An arginine near the start of a helix marked the binding site on this target, a PadR family transcriptional regulator from Erysipelothrix. In the starting antibody Fv, the light chain met that arginine and a neighbouring strand, while heavy CDR-H2 lay farther along the helix. All structures and outcomes here were computed, with binding judged from predicted complexes rather than measured.

Target sequence: MTETMIYVLMALQHRDMFGKEIVDWVAEKTNRRVVLGPGTLYTILAKFESDGYIYETNREGRARTYTMTTRGTSALHNAIDNYKQIILDAQEVLKEN

Starting Fv: VH: QVHLVQSGAEVKKPGASVKVSCKASGYIFTKYDMHWVRQAPGQRLEWMGWISYNGLLLRYSQKFQDRVTITRDTSASTAYMELSSLRSEDTAVYYCALMNTDETEPDYSIWGQGTMVTVSS VL: DIVMTQSPDSLAVSLGERATINCKSSQNLYFPADQKNDLAWYQQKPGQPPKLLFYWASNRASGVPDRFSGSGSGTDFTLTISSLQAEDVAVYYCHQDFSASHTFGGGTKVEIK

Predicted starting complex, target first:
């Protein structure tokens, strides 16, 4: 799972969102280090729907709101745990004592 | 066996805040997600939100997201739920519950004794 | 949010008779890759926290008597008590965790007729 994909899941962990909200949230959260184009976003969302991590819902007057499933939450947990382990391993290797 | 012990009953005025604590056994506190569920007298169970076993993830019910804050203190094996801007309709029993984070223990369900919060003028 | 609709709201059943409780979700709770329905049943007696009866619609939690059974798939689910006992007087709730935002049904109160 790429960094960009993880931030999309983080946005949907925070709350249900439609595409523009996801883009804006990720840009703000990362101080614009991660900026999603429409093609990239909807490719990621299509993959997440296929994997069962999210599903599309309509919300009062809005089309194509996305909602996280418990599988998506578990995938986000696993991705974060993997990065935490990488950081711990790197700290061990990089220490000079 | 695992036990969840919640803080005592509280009486609050409208507009105040309440913070309910939920203390768990130390080992299992870092293994399972903590959920908060409330029940007004004679009403259905209402899920309020959840914080992950490692404290990195949380999610609030849309109904409560503007007023609820869920936190945890791993060193004290304690989770907290704070509800602000209280109204009379927030009068309820508030439960904490541990649920599994994976499929290996899908029937894991441990609930606290409940904390009665009464909001009256 | 996924709406969970229980029927009936209350049910009076004679001792030893069958009690049937229905739950309907606004969203399909079945996930094909796991072959599981993210539906649970809880029993709550007065003054007590809820107790888990079934997970994944039909899987019995530890210590739940054989007279209880859970069935159904997709959007329609049933909890059945084959021979009602006095200790089964309680409110029963269905619950979904298919969505990251959990919801409970409105409850079904089971009483002795």
């Amino acid at each position: 799972m790429t960094e960009t994909m993880i931030y999309v899941l983080m946005a949907l962990q925070h709350r249900d969102m439609f595409g523009k909200e996801i883009v804006d949230w990720v840009a703000e959260k990362t101080n614009r280090r991660v900026v999603l184009g429409p093609g990239t976003l909807y490719t990621i969302l299509a993959k997440f729907e296929s994997d069962g991590y999210i599903y599309e819902t309509n919300r009062e007057g809005r089309a194509r709101t996305y909602t996280m499933t418990t599988r998506g939450t578990s995938a986000l947990h696993n991705a974060i745990d993997n990065y935490k382990q990488i950081i711990l391993d790197a700290q061990e290797v990089l220490k000079e004592n | 066996q695992v036990h969840l012990v919640q803080s005592g009953a509280e009486v609050k005025k409208p507009g105040a805040s309440v913070k309910v604590s939920c203390k768990a056994s130390g080992y299992i506190f870092t293994k399972y997600d903590m959920h908060w569920v409330r029940q007004a007298p004679g009403q259905r169970l209402e899920w309020m939100g959840w914080i992950s076993y490692n404290g990195l993830l949380l999610r609030y019910s849309q109904k409560f997201q503007d007023r609820v804050t869920i936190t945890r203190d791993t060193s004290a094996s304690t989770a907290y739920m704070e509800l602000s801007s209280l109204r009379s309709e927030d009068t309820a029993v508030y439960y904490c519950a541990l649920m599994n984070t994976d499929e290996t223990e899908p029937d894991y369900s441990i609930w606290g004794q409940g904390t009665m919060v009464t909001v009256s003028s | 949010d996924i709406v969970m609709t229980q029927s009936p709201d209350s049910l009076a059943v004679s001792l030893g008779e069958r009690a049937t409780i229905n739950c309907k979700s606004s969203q399909n709770l079945y996930f094909p890759a796991d072959q599981k329905n993210d539906l649970a049943w809880y029993q709550q007696k007065p003054g007590q926290p809820p107790k888990l009866l079934f997970y994944w619609a039909s899987n019995r939690a530890s210590g739940v008597p054989d007279r209880f059974s859970g069935s159904g798939s997709g959007t329609d689910f049933t909890l059945t008590i084959s021979s009602l006992q006095a200790e089964d007087v309680a409110v029963y709730y269905c619950h979904q965790d298919f969505s990251a935002s959990h919801t409970f049904g409105g409850g079904t109160k089971v009483e002795i007729k």

Numbering runs sequentially along each chain. Antibody residues are marked heavy or light, and the parent is the best design at the time.

## Round 1: light D34Q

Light D34Q, in CDR-L1, came out behind in the prediction. The aspartate had formed a salt bridge with target R71, whereas glutamine hydrogen-bonded to it and lay against it. In this parent, the neutral contacts apparently did not make up for the lost charge pair.

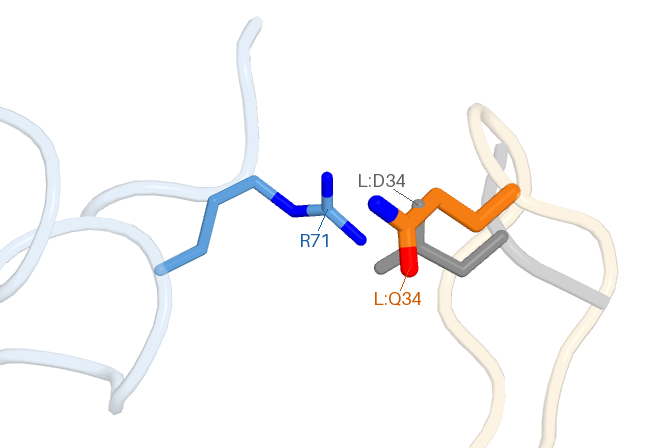
Light D34Q beside target R71, with the old side chain gray, the new one orange and target residues blue. Only one of the repeated predictions is pictured each time, with dashes for its possible hydrogen bonds; a bond that most other predictions lack is treated as absent in the text.

## Round 2: heavy Y53H

With heavy Y53H, predicted affinity was about the same. The CDR-H2 tyrosine had rested on target H77 and hydrogen-bonded to target D81, while histidine only grazed H77. Those contacts seemed to contribute little, and the parent stayed.

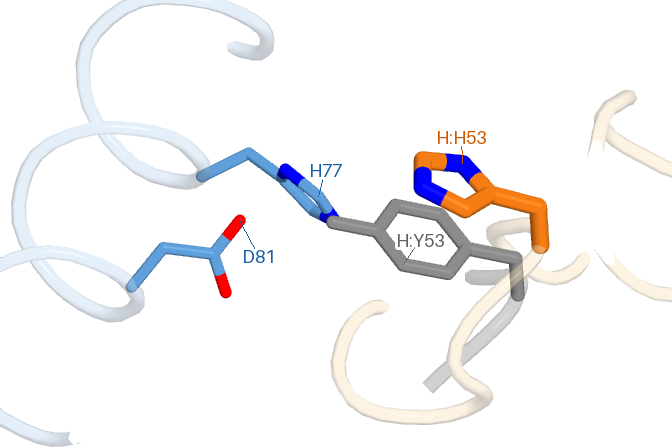
Heavy Y53H with target H77 and D81.

## Round 3: heavy S52Y/light F98L

Heavy S52Y/light F98L weakened predicted binding. Heavy S52 had brushed target H77. Light F98, in CDR-L3, had packed against target Y55 and T69 and shared a backbone hydrogen bond with target T70. The variant could not be placed reliably, so its contacts offered no explanation.

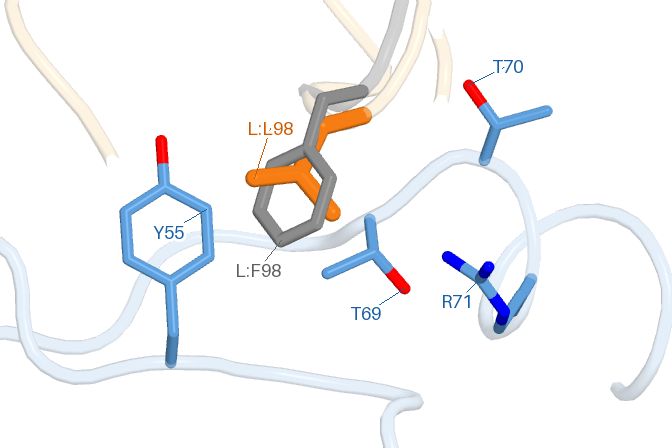
Light F98L with target Y55, T69, T70 and R71.

## Round 4: heavy Y53F/L56I

Heavy Y53F/L56I left predicted binding essentially unchanged. Phenylalanine still covered target H77 but lacked the hydroxyl that had bonded to target D81. Isoleucine settled against target I80, where leucine had only skimmed I80 and K84. That hydrogen bond again looked dispensable, and the pair was not kept.

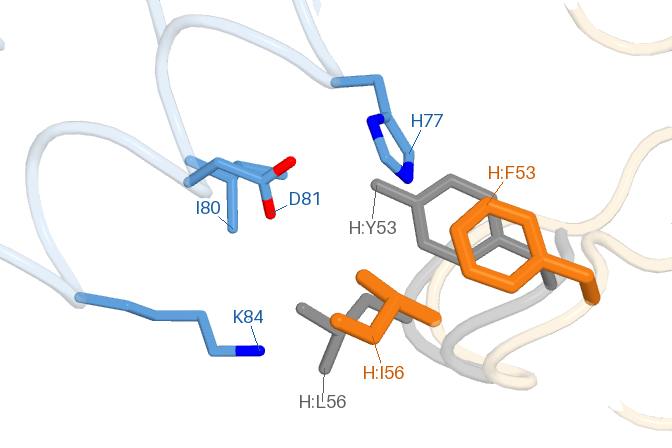
Heavy Y53F/L56I with target H77, I80, D81 and K84.

## Round 5: light A33Q

Light A33Q came out far ahead in the prediction and became the parent. The CDR-L1 alanine had made no lasting contact, but glutamine reached the backbone of target S50 with a hydrogen bond and packed against target D51.

Light D38 and light S99 also gained hydrogen bonds to target T70 and Y55, respectively, while light F31 left target G52. The longer polar side chain probably anchored this edge and helped seat both light loops.

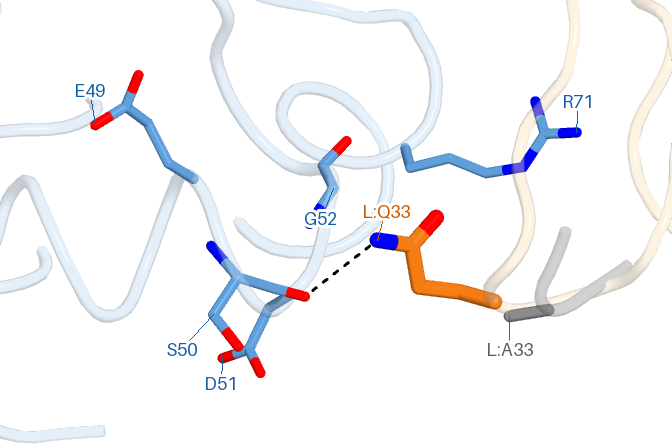
Light A33Q with target E49, S50, D51, G52 and R71.

## Round 6: light F98I

Predicted affinity was much lower with light F98I. Isoleucine kept the backbone bond to target T70 but lost the packing against target Y55 and T69, and the hydrogen bonds from light D38 and S99 disappeared. A branched aliphatic group seemed a poor substitute for a broad, flat ring.

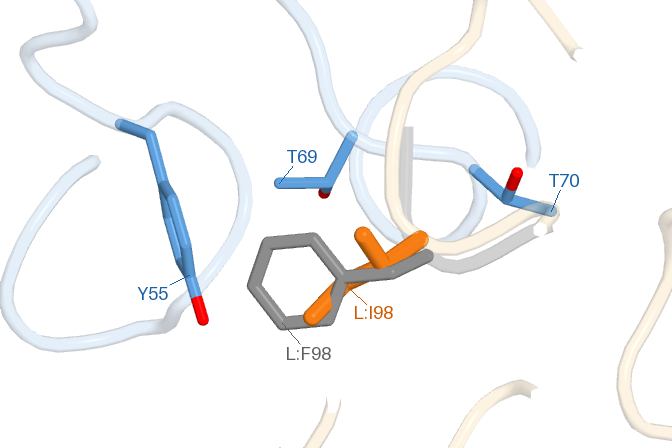
Light F98I with target Y55, T69 and T70.

## Round 7: light Q33K

Light Q33K fell behind the parent in the prediction. Lysine kept the backbone bond to target S50, added another bond to that serine and formed a salt bridge with target D51. However, light F31 shifted from target T69 toward D51 and G52, and light D38 lost its bond to target T70. The local gains may have come at the expense of the loop's fit.

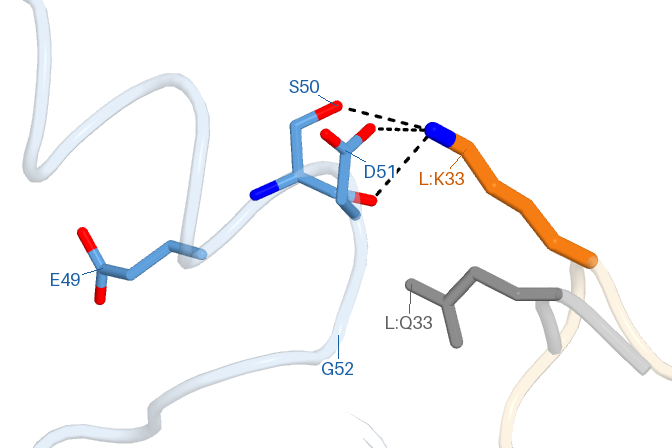
Light Q33K with target E49, S50, D51 and G52.

## Round 8: light D34N/S99I

For light D34N/S99I, predicted binding was far weaker. The replacements removed the charge that paired with target R71 and the hydroxyl that bonded to target Y55. No trustworthy pose emerged, and the loss could not be assigned to either one.

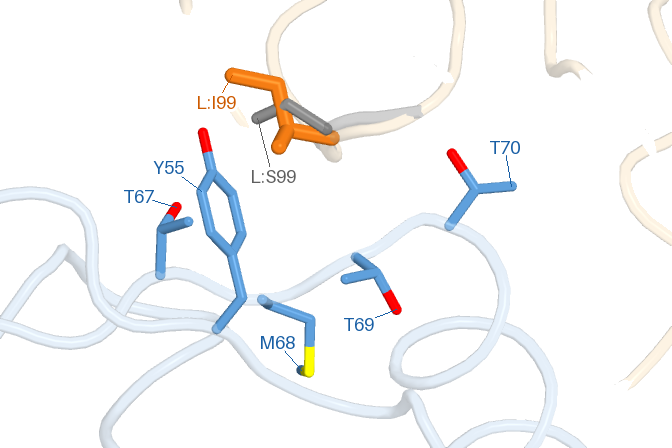
Light S99I with target Y55, T67, M68, T69 and T70.

## Round 9: heavy L57M/light F98Q

Heavy L57M/light F98Q came out far behind in the prediction. Methionine preserved the leucine's packing on target L76 and H77 and also reached target Q13. Glutamine held only the backbone bond to target T70, giving up Y55 and T69. Given round 6, the missing ring was the likelier cause.

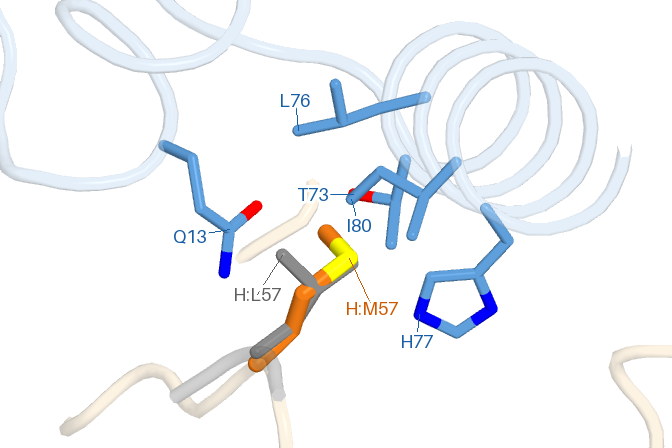
Heavy L57M with target Q13, T73, L76, H77 and I80.

## Round 10: heavy L58R

Heavy L58R made no appreciable difference to predicted affinity and was not adopted. Both residues bonded to target Q13 through their own backbone, which may explain the tolerance. Heavy Y53 lost its bond to target D81 without evident cost.

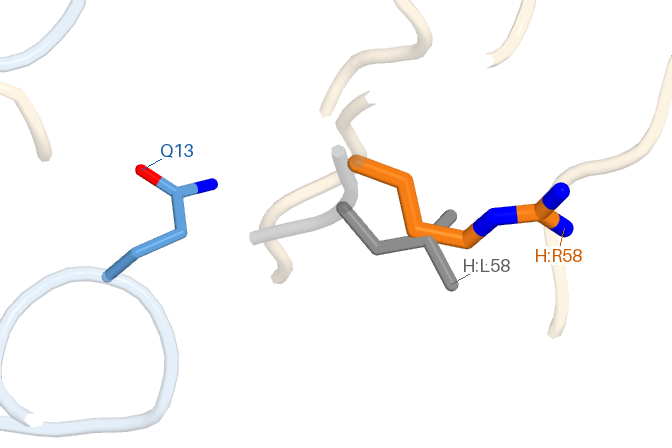
Heavy L58R with target Q13.

## Round 11: heavy D102G

The prediction put heavy D102G level with the parent, which stayed. Neither aspartate nor glycine at this CDR-H3 position touched the target consistently, so there was little to gain or lose.

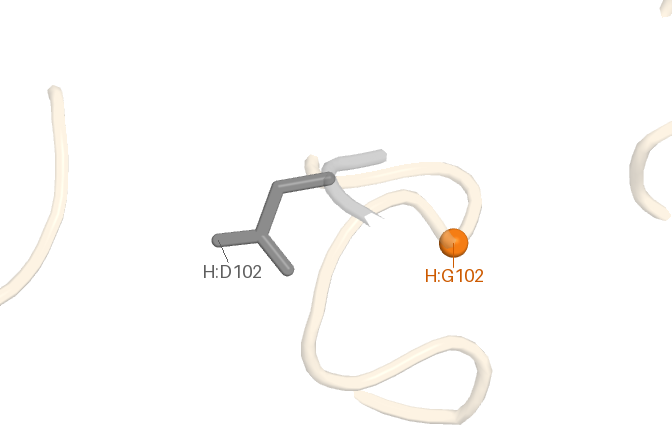
Heavy D102G, with the old binder laid onto the new pose and no target residue close enough to draw.

## Round 12: heavy N54D/D107K

Predicted binding was stronger with heavy N54D/D107K, which became the parent. The asparagine had hydrogen-bonded to target D81. Aspartate bonded to target H77 instead, despite lying near the like charge of D81. Heavy position 107, in CDR-H3, made no steady contact before or after.

Elsewhere, heavy L56 packed against target I80, and heavy E103 lay against target R71 and bonded to S74. This broader hold on the helix may explain the gain, but neither replacement was tested alone.

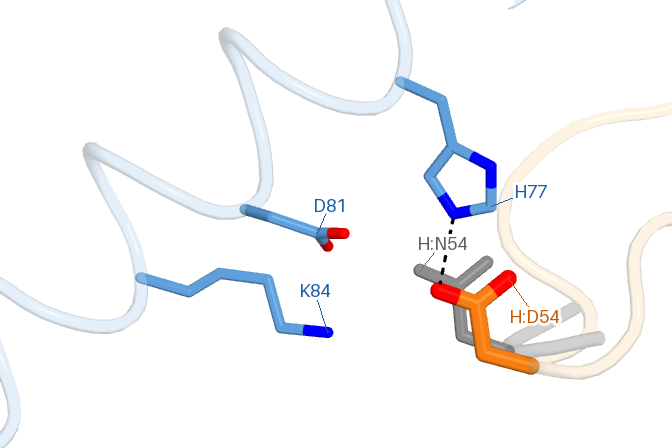
Heavy N54D with target H77, D81 and K84.

## Round 13: heavy L57I/light F31L

Heavy L57I/light F31L lowered predicted affinity. Isoleucine kept target H77 but lost L76, and the light-chain leucine kept target R71 but lost T69. Several hydrogen bonds also went, although heavy E103 gained a salt bridge with R71. Thinner packing at either position could have been responsible.

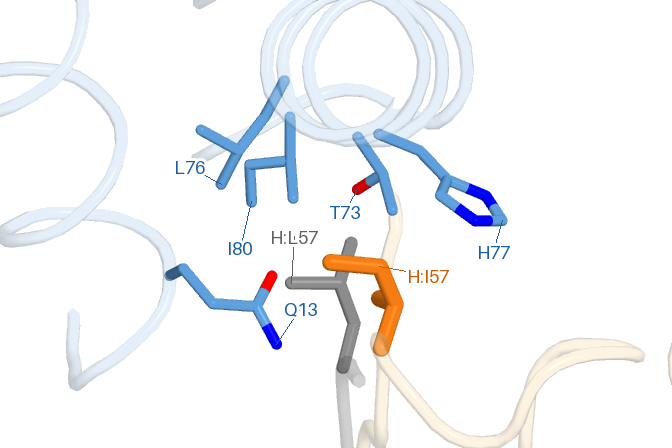
Heavy L57I with target Q13, T73, L76, H77 and I80.

## Round 14: heavy L58D/light D34A

The pair heavy L58D/light D34A came out behind in the prediction. Heavy position 58 retained its backbone bond to target Q13, while alanine gave up contact with target R71 altogether. Heavy E103 formed a salt bridge with R71 but lost target S74. The vacated contact was a plausible cause, though the new heavy-chain charge could also have mattered.

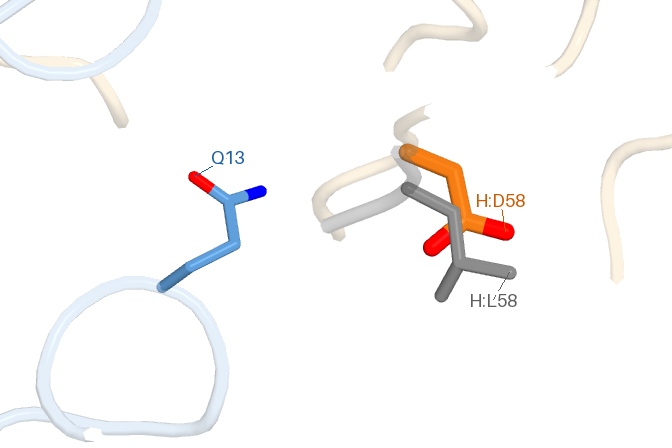
Heavy L58D with target Q13.

## Round 15: heavy L58R/light D38G

With heavy L58R/light D38G, predicted binding held roughly steady, and the parent remained. The backbone bond to target Q13 survived again. Glycine removed the CDR-L1 aspartate's hydrogen bond to target T70 and its salt bridge with R71. A new bridge from heavy E103 to R71 may have compensated.

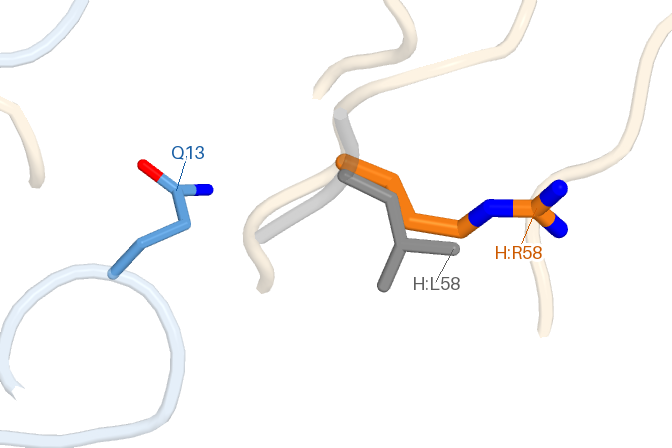
Heavy L58R with target Q13.

## Round 16: heavy S52I/light D34L

Heavy S52I/light D34L roughly matched the parent in predicted affinity and was not retained. Isoleucine packed against target H77, which serine had hardly reached. Leucine traded the salt bridge with target R71 for packing, while heavy E103 paired with that arginine. A charge at light position 34 thus seemed replaceable when other contacts filled in.

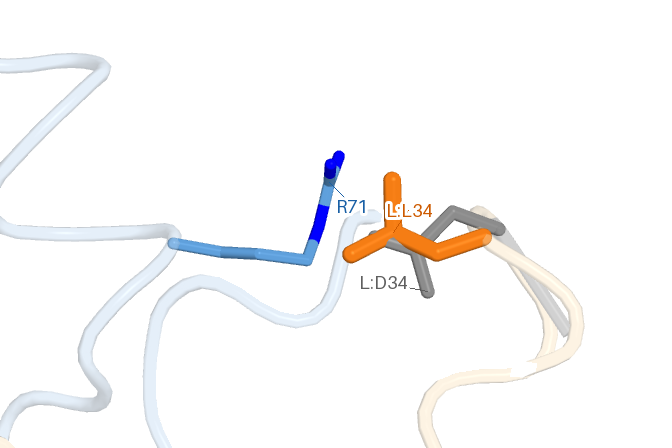
Light D34L with target R71.

## What the target asks of a binder

The best design came from round 12 and carried light A33Q with heavy N54D/D107K. Its predicted binding was far stronger than that of the start, with a confidently modelled interface.

Final Fv: VH: QVHLVQSGAEVKKPGASVKVSCKASGYIFTKYDMHWVRQAPGQRLEWMGWISYDGLLLRYSQKFQDRVTITRDTSASTAYMELSSLRSEDTAVYYCALMNTDETEPKYSIWGQGTMVTVSS VL: DIVMTQSPDSLAVSLGERATINCKSSQNLYFPQDQKNDLAWYQQKPGQPPKLLFYWASNRASGVPDRFSGSGSGTDFTLTISSLQAEDVAVYYCHQDFSASHTFGGGTKVEIK

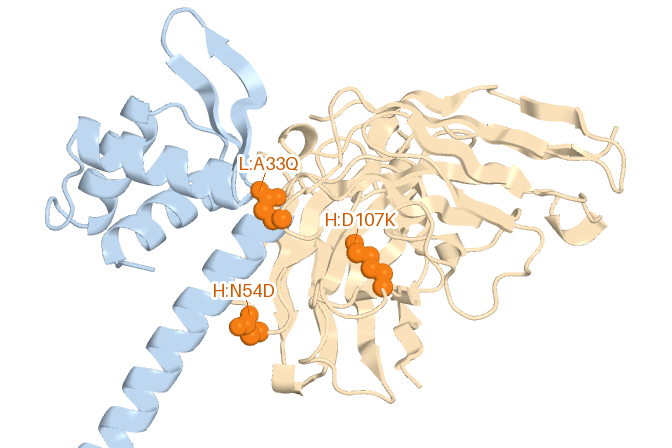
The final complex, with the target pale blue, the binder pale orange and side chains that differ from the start as orange spheres.

On the light chain, the predictions favored glutamine at position 33, reaching target S50 and D51, and an aromatic ring at 98 over target Y55 and T69, beside backbone bonds from CDR-L3 to target M68 and T70. Target R71 appeared to suit a mix of packing and acidic partners, supplied by light F31, D34 and D38, with heavy E103 alongside.

On the heavy chain, they favored D54 and K107 as a pair, and leucine at 57 against target L76 and H77, though that position was never varied alone. Heavy positions 53, 58 and 102 tolerated the single replacements tried. The changes to avoid, by these predictions, were removing the light F98 ring, putting lysine at light 33, and giving up the light D34 charge without compensating contacts.